Q: The target is a GNAT family N-acetyltransferase from Oxalobacteraceae.

Its sequence is: MLTEIRQATQSDHDAICLLAEEINLQHHAHSPHVFSAPPGIERDADFWRAAIDDGDGILLLATREQRVVGLLRARMMLPAETPFLRSRSVCHIGTVVVTVSMQGQGIGKLLLDESERWARSNAAEEIRLEVFDANGAAIGFYDAVGFGMQSHIMTKALLPL

The starting minibinder is: MNDEFGGADLSEEDEAEFERLKQRQVDARRRAARDPESRARYRELLEEIFRFMDEHGGEAPNV

Predicted starting complex, target first:
């Protein structure tokens, strides 16, 4: 089965929103203390409409048989404003989702490979993404395709006295 | 490269069930794309699928 990678257009908006509901539900199921239960596709419709036309980013789609089966959203980050941090040109991947029925078939890697080409064409020096610590499959996958751990976000719940 | 659910740990029975869930997802997703009234049923199926994955140690590399 042939998979194509292409940029999204506004005609893809409904398909993008439907696919994004999968990752919303996955995030809530896996990390309910961070992600609220998604109320439905309409909550994020304006976000995805803006992402399709974002001049500082790219929204890539993976298609099979003319159907959208995956997406990747990336943006060039603003330079660090803190004077003691090295300023780097960074592409930040904010979303990667492959529909559950098409997982295990290399589609995620195809999306990442194309995002790397886009990032290089925009003079990015590195690509970053964030993975929750409990998501061992994602950590293993991104390690295997060349990502390394950069930092940790640590949390401590404050219970009532 | 394994960029999806780690099926190597599943029994034959669990693998067959996961394949059945995935086929149902394809059909339900197609219906939900055409018919907004079917989206609630599609959402319920997605919750069932993610519950299955969580119970069997599976995680997608979605971020």
């Amino acid at each position: 089965m042939l998979t194509e990678i292409r940029q999204a257009t506004q005609s893809d908006h409904d398909a993008i929103c439907l696919l994004a509901e999968e990752i919303n539900l996955q995030h809530h199921a896996h990390s309910p203390h961070v992600f609220s239960a998604p109320p439905g596709i309409e909550r994020d419709a304006d976000f995805w409409r803006a992402a399709i036309d974002d001049g500082d980013g790219i929204l890539l789609l993976a298609t099979r048989e003319q159907r959208v089966v995956g997406l990747l959203r990336a943006r060039m980050m603003l330079p660090a404003e803190t004077p003691f941090l090295r300023s780097r040109s960074v592409c930040h991947i904010g979303t990667v989702v492959v529909t559950v029925s098409m997982q295990g078939q290399g589609i995620g890697k195809l999306l990442l490979d194309e995002s790397e080409r886009w990032a290089r064409s925009n003079a990015a020096e590195e690509i970053r993404l964030e993975v929750f610590d409990a998501n061992g499959a994602a950590i293993g996958f991104y390690d295997a395709v060349g990502f390394g751990m950069q930092s940790h976000i640590m949390t401590k719940a404050l219970l009532p006295l | 490269m394994n960029d999806e659910f780690g099926g190597a740990d599943l029994s034959e029975e669990d693998e067959a069930e996961f394949e059945r869930l995935k086929q149902r997802q394809v059909d339900a997703r197609r219906r939900a794309a055409r018919d907004p009234e079917s989206r609630a049923r599609y959402r319920e199926l997605l919750e069932e699928i993610f519950r299955f994955m969580d119970e069997h140690g599976g995680e997608a590399p979605n971020v």

A: All structures and binding outcomes here are computed predictions, not measurements.

Q: What do the binder edits D54V and E59T do?

A: Predicted affinity rises, and this design becomes the current lead. In the binder's second helix, Asp54 has no stable partner, whereas Val54 rests against target Ala29 and His30. In the tail loop, Thr59 keeps glutamate's hydrogen bond to the backbone of target Ala137, drops the one to Gly136 and meets Asn135. The added packing plausibly helps, though neither edit can be credited alone.

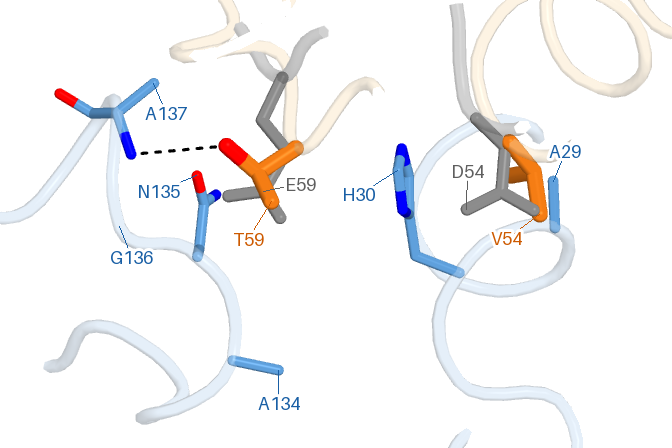
E59T and D54V near target Ala29, His30, Asn135 and Ala137, with old side chains gray, new ones orange and target residues blue. Dashes in these pictures mark polar contacts in a single prediction; some don't hold up in repeat predictions, and the text doesn't count them.

Q: What about E4D, R43D and E47T?

A: The design scores below the current lead. Binder Arg43, in the second helix, forms a salt bridge with target Glu21 and bonds to the backbone of Pro38. Aspartate loses both and puts two negative charges together, a likely cost. Binder Thr47 also loosens contact with target Leu25, while position 4 stays peripheral.

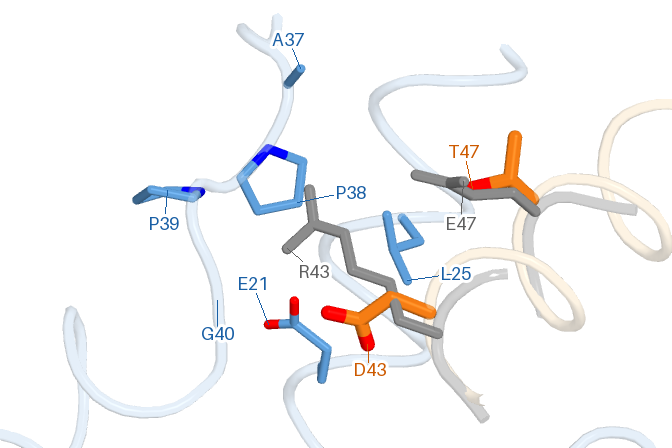
R43D and E47T beside target Glu21, Leu25 and Pro38.

Q: And Q25V, R29L and V63M?

A: Predicted affinity falls. In the current lead, the first helix's Gln25 hydrogen-bonds to target Glu22, Thr99 and Ser101, binder Arg29 bonds to the backbone of target Val68, and the terminal Val63 touches target Val96 and Phe141. The variant cannot be placed reliably, so its contacts are unknown.

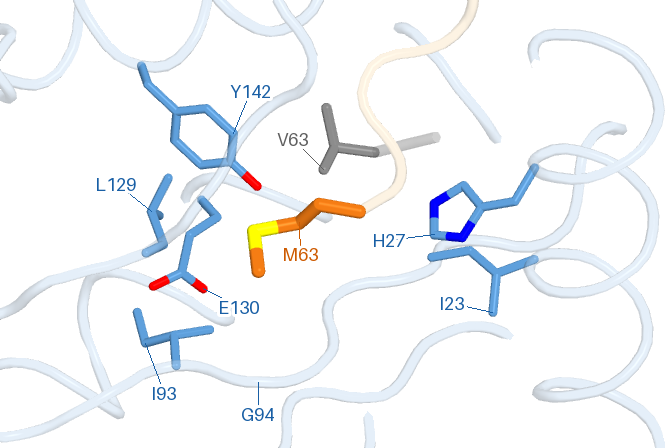
V63M, laid onto the earlier design's pose, near target Ile23, Leu129 and Tyr142.

Q: How do A60S and V63I fare?

A: This design scores above the current lead and replaces it. In the tail, Ser60 turns alanine's simple contact with target Gln26 into a hydrogen bond. Binder Ile63 nestles among target Val96, Leu129 and Tyr142, its backbone pairing with Val96 instead of Gly104. The larger side chain may fill this hydrophobic site better, but either edit could be responsible.

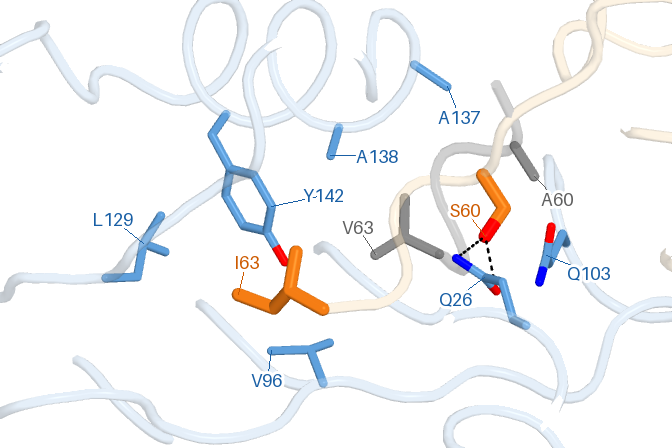
V63I and A60S near target Gln26, Val96, Leu129 and Tyr142, with the old binder laid onto the new pose.

Q: What happens with R30F, R39A and L46F?

A: Predicted affinity falls sharply. Beforehand, binder Arg30 lies by target Arg67, binder Arg39 covers target Leu18 and Ile41, and binder Leu46 meets target Glu22 and Leu25. Alanine may remove packing and phenylalanine may crowd the interface, but without a trustworthy placement these remain guesses.

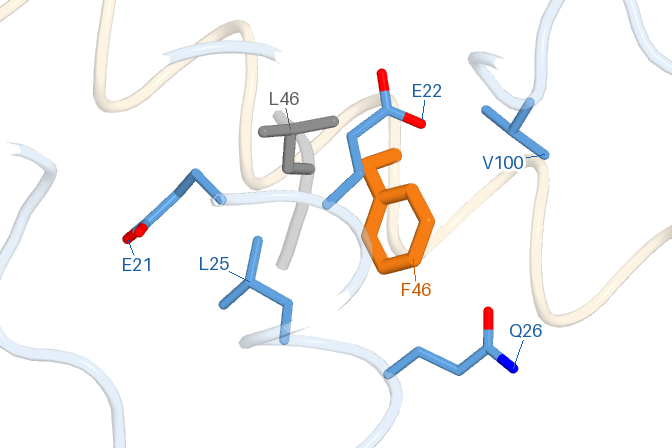
L46F near target Glu22, Leu25 and Gln26.

Q: And R29Y with I63T?

A: The pair is inferior by the score. Binder Tyr29 keeps the bond to target Val68 and reaches Leu18, but loses arginine's salt bridge with Glu22. Binder Thr63 hydrogen-bonds to target Tyr142 while giving up packing against Val96 and Leu129, perhaps a poor trade in a hydrophobic site.

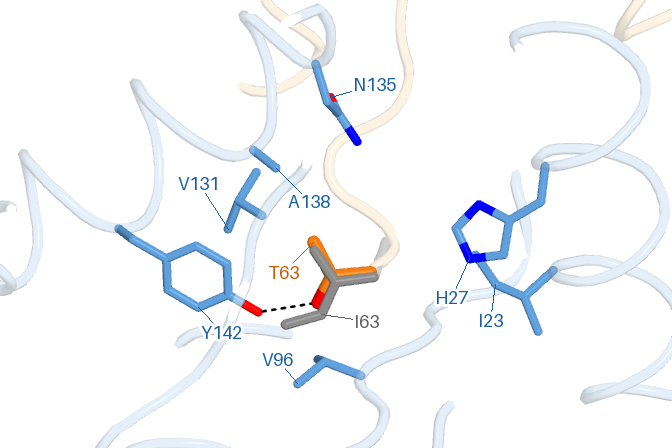
I63T among target Val96, Val131 and Tyr142.

Q: What do A33F, R39H and N62R give?

A: Predicted affinity falls. The tail's Asn62 touches target Ile23 and Val97 and bonds to Gln26, Val98 and Asn135; arginine reaches only Gln103. Binder Phe33 covers target Asp14, Leu18 and Ile41, while binder His39 leaves the latter two to bond with target Glu21. Losing the tail's network may outweigh the new packing.

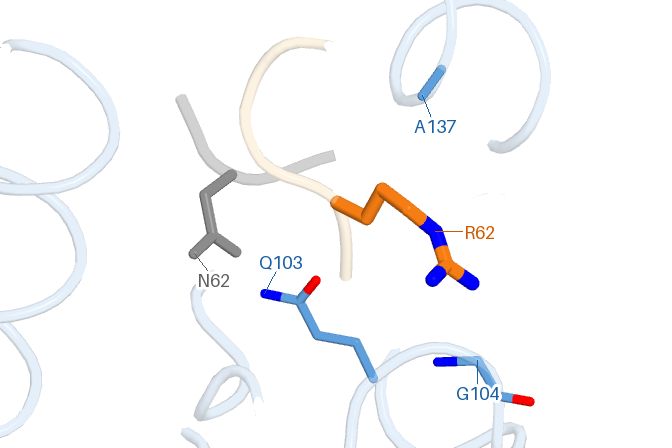
N62R near target Gln103, Gly104 and Ala137, with the old binder laid onto the new pose.

Q: How about E47R and G58M?

A: The design is superior by the score and becomes the current lead. Binder Arg47 lies against target Leu25, which glutamate only grazes. Binder Met58 keeps glycine's backbone bond to target His30. Elsewhere, binder Glu4 and Phe5 gain contacts with target Gly104 and Gln103, respectively, while binder Asn62 loses some, so the source of the gain is unclear.

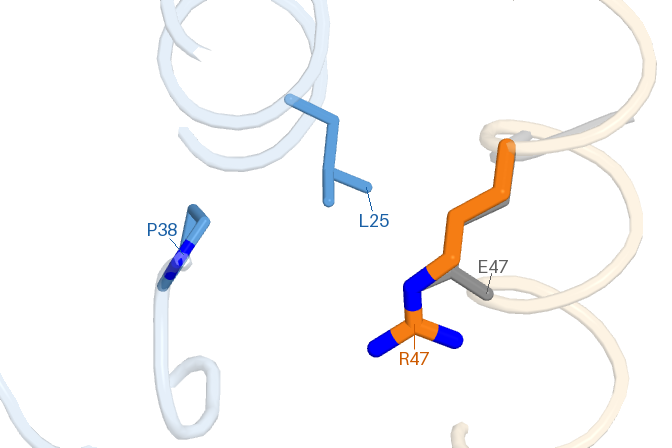
E47R beside target Leu25 and Pro38.

Q: What follows from E4D, V26A and H56R?

A: The design scores far below the current lead. In the binder's opening loop, the shorter Asp4 loses glutamate's hydrogen bond to the backbone of target Gly104. Binder positions 26 and 56 make little or no contact either way, although binder Thr59 loses bonds to target Asn135 and Ala137. These losses may contribute, but no single edit clearly explains so large a drop.

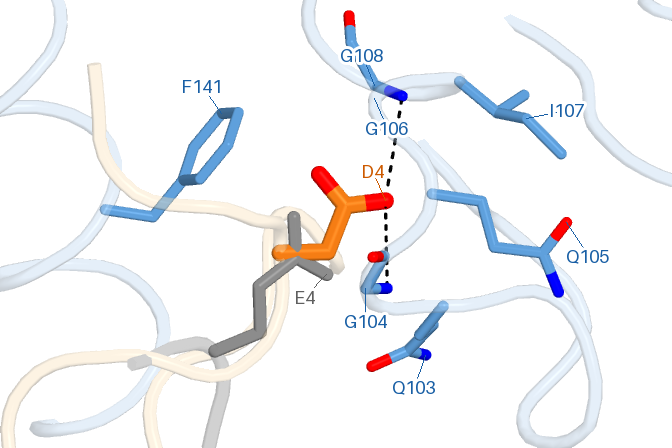
E4D near target Gln103, Gly104 and Gln105.

Q: And Q25N, R43L and P61F?

A: Predicted affinity falls. The shorter Asn25 loses glutamine's hydrogen bonds, and binder Leu43 still touches target Glu21 but cannot form the salt bridge or the bond to Pro38. In the tail, Phe61 reaches further than proline, adding target Val96, Val98 and Tyr142 among others, apparently without compensating.

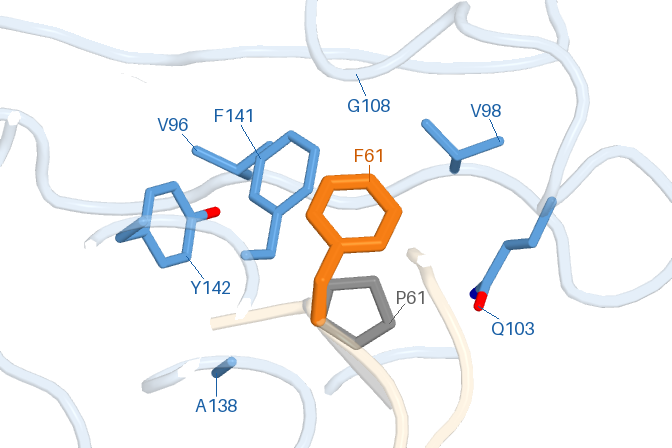
P61F among target Val96, Val98, Phe141 and Tyr142.

Q: What about M1S and D14E?

A: This design is far inferior by the score. Neither binder position has a lasting target contact before or after. Binder Arg29, Arg30 and Arg39 lose some packing while other contacts appear, but this does not explain the size of the fall.

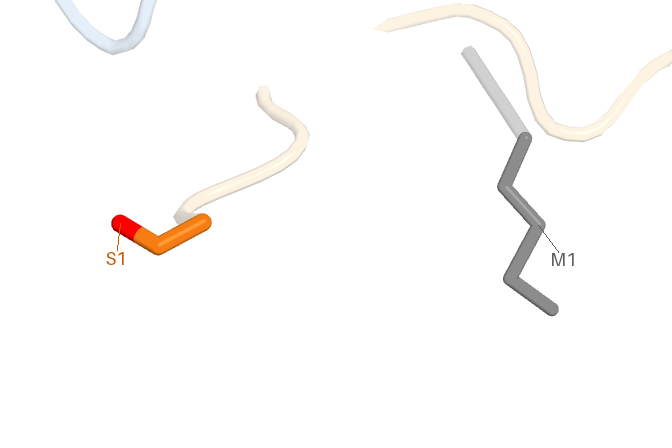
M1S, with the old binder laid onto the new pose and no target residue near enough to draw.

Q: How do K22R, R29A and T59S do?

A: They score below the current lead. In the first helix, Arg22 replaces lysine's packing with bonds to the backbone of target Val100, Ser101 and Gln103. Binder Ala29, however, loses target Val68 and Thr99, and binder Ser59 loses the bond to target Gly136. Leaving position 29 without a partner is one plausible cost.

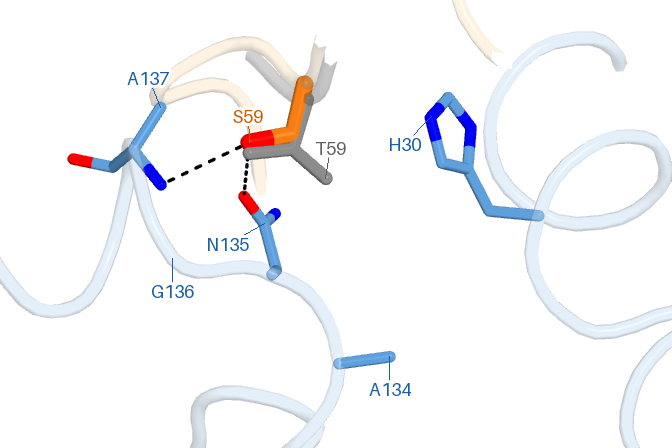
T59S beside target Asn135, Gly136 and Ala137.

Q: And R29L with Y42F?

A: Predicted affinity falls. Binder Leu29 touches target Thr99 but lacks arginine's hydrogen bonds. In the second helix, Phe42 stays against target Leu18 but has no hydroxyl to bond with Glu22. Either polar loss could matter.

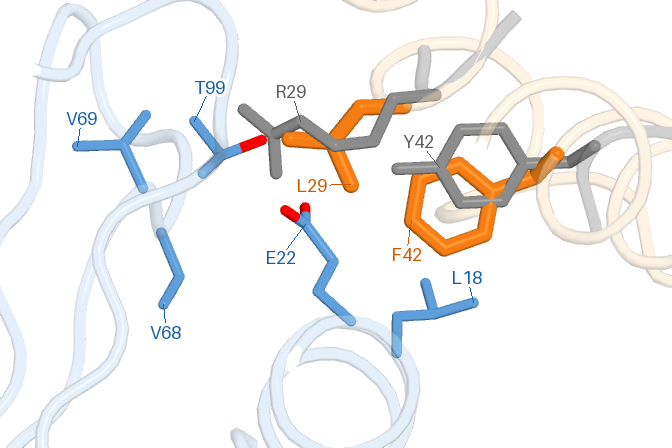
R29L and Y42F near target Leu18, Glu22, Val68 and Thr99.

Q: What do R29Y and R47Y do?

A: Predicted affinity falls steeply. Binder Tyr29 keeps the bond to target Val68 and trades Thr99 for Leu18 and Arg67. Binder Tyr47 meets target Leu25 as arginine does. Removing positive charges near target Glu21 and Glu22 might hurt, but the contacts alone do not account for the drop.

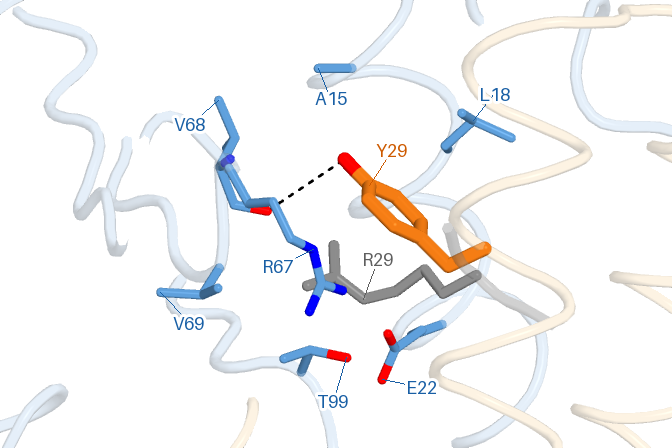
R29Y near target Leu18, Arg67, Val68 and Thr99.

Q: What about R47L and P61V?

A: The design is inferior by the score. Binder Leu47 retains contact with target Leu25. Binder Val61 keeps target Phe141, leaves Ala137 and gains a backbone bond to Tyr142. With contacts so similar, the cost may lie in losing arginine's charge or proline's rigidity.

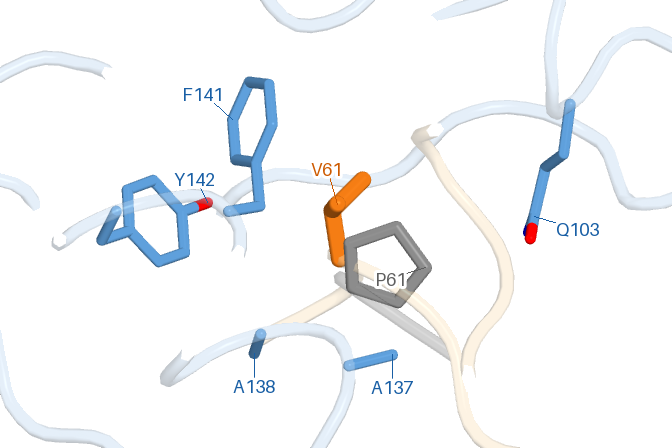
P61V beside target Ala137, Phe141 and Tyr142.

Q: And E4D with A33V?

A: Predicted affinity is about unchanged, and the current lead stays. Binder Asp4 again loses the bond to target Gly104, while Val33, in the first helix, meets target Leu18 more fully than alanine. The effects may cancel, or both may be small.

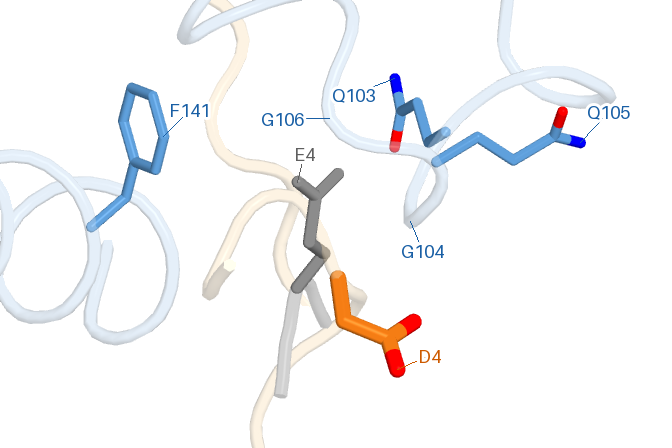
E4D beside target Gln103 and Gly104.

Q: How do R39M and V54E fare?

A: The pair scores below the current lead. Binder Met39 preserves the packing against target Leu18 and Ile41 but carries no charge. Binder Glu54 hydrogen-bonds to target His30 in place of valine's packing against Ala29 and His30. This fits a preference for a nonpolar residue at 54, though the edit at 39 may share the cost.

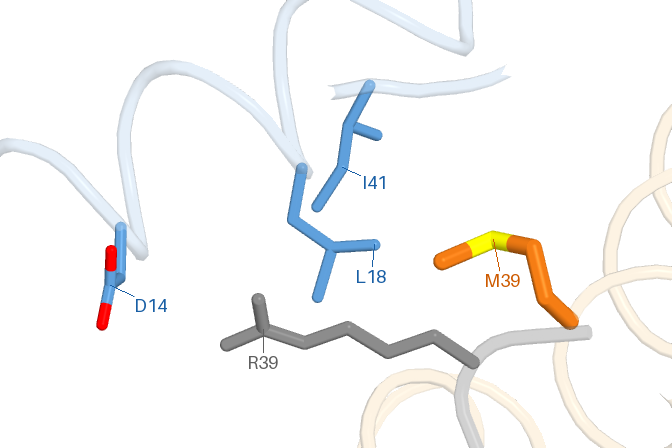
R39M near target Asp14, Leu18 and Ile41.

Q: What happens with Q25V, V26A and R29L?

A: Predicted affinity rises, making this the current lead. Binder Val25 exchanges glutamine's hydrogen bonds for contact with target Val100, and binder Leu29 leaves target Val68 and Thr99 for Leu18. Position 26 still only brushes target Ser101. Binder Arg39 gains a salt bridge with target Asp14, and binder Tyr42 engages target Leu18 and Glu22 more fully.

Hydrophobic contacts may let the helices settle better. Yet Q25V and R29L also appear in the earlier, lower-scoring design with V63M, so their value seems to depend on the surrounding sequence.

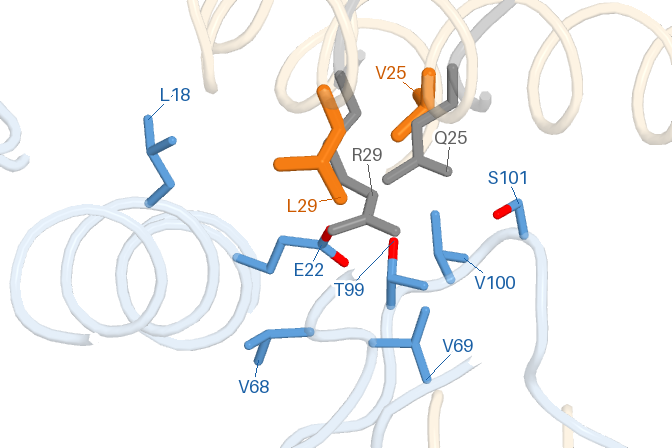
R29L and Q25V near target Leu18, Thr99, Val100 and Ser101.

Q: And R47V with I63N?

A: Predicted affinity falls. Binder Val47 gains contact with target Leu25 but loses the charge. Binder Asn63 keeps the backbone pairing with target Val96 and bonds to the backbone of Glu130, yet no longer packs against Val96 or Leu129. As with threonine, a polar group seems a poor substitute for isoleucine.

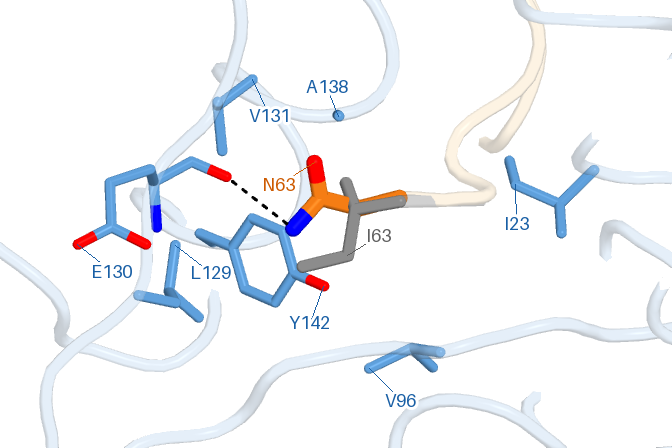
I63N among target Val96, Leu129, Glu130 and Tyr142.

Q: Which design is best overall?

A: The one carrying Q25V, V26A, R29L, E47R, D54V, G58M, E59T, A60S and V63I. It scores far above the start, and its interface is predicted with confidence.

Its sequence is: MNDEFGGADLSEEDEAEFERLKQRVADALRRAARDPESRARYRELLREIFRFMVEHGMTSPNI

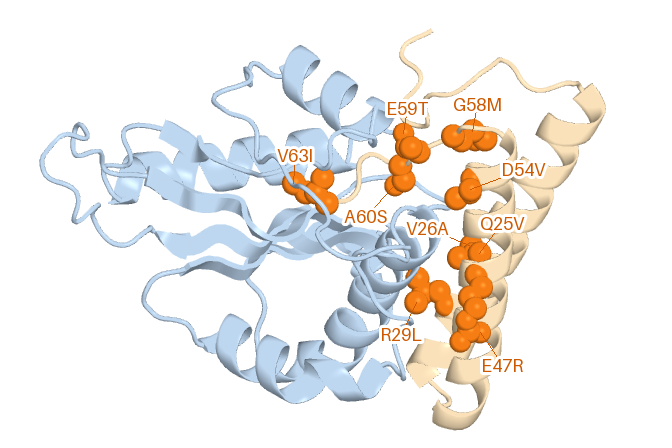
The final complex, with the target pale blue, the binder pale orange and side chains that differ from the start as orange spheres.

Q: What does this target want from a binder?

A: The predictions favor nonpolar helix contacts: binder Val25 and Ile49 on target Val100, binder Leu29 and Ala32 on target Leu18, binder Leu46 and Phe50 on target Glu22 and Leu25, and binder Val54 on target Ala29 and His30. Around these, binder Arg39 and Arg43 pair with target Asp14 and Glu21, and binder Tyr42 bonds to target Glu22. Arginine is also favored at 47, though contacts do not show why.

In the binder's tail, they favor small polar residues at 59, 60 and 62 to bond with target Asn135, Gln26 and Val98, proline at 61, and isoleucine at 63 against target Val96, Leu129 and Tyr142.

They disfavor acidic residues at 43 or 54, polar ones at 63, arginine at 62, and tyrosine or alanine at 29. Because the edits always come in groups, each of these preferences is an inference.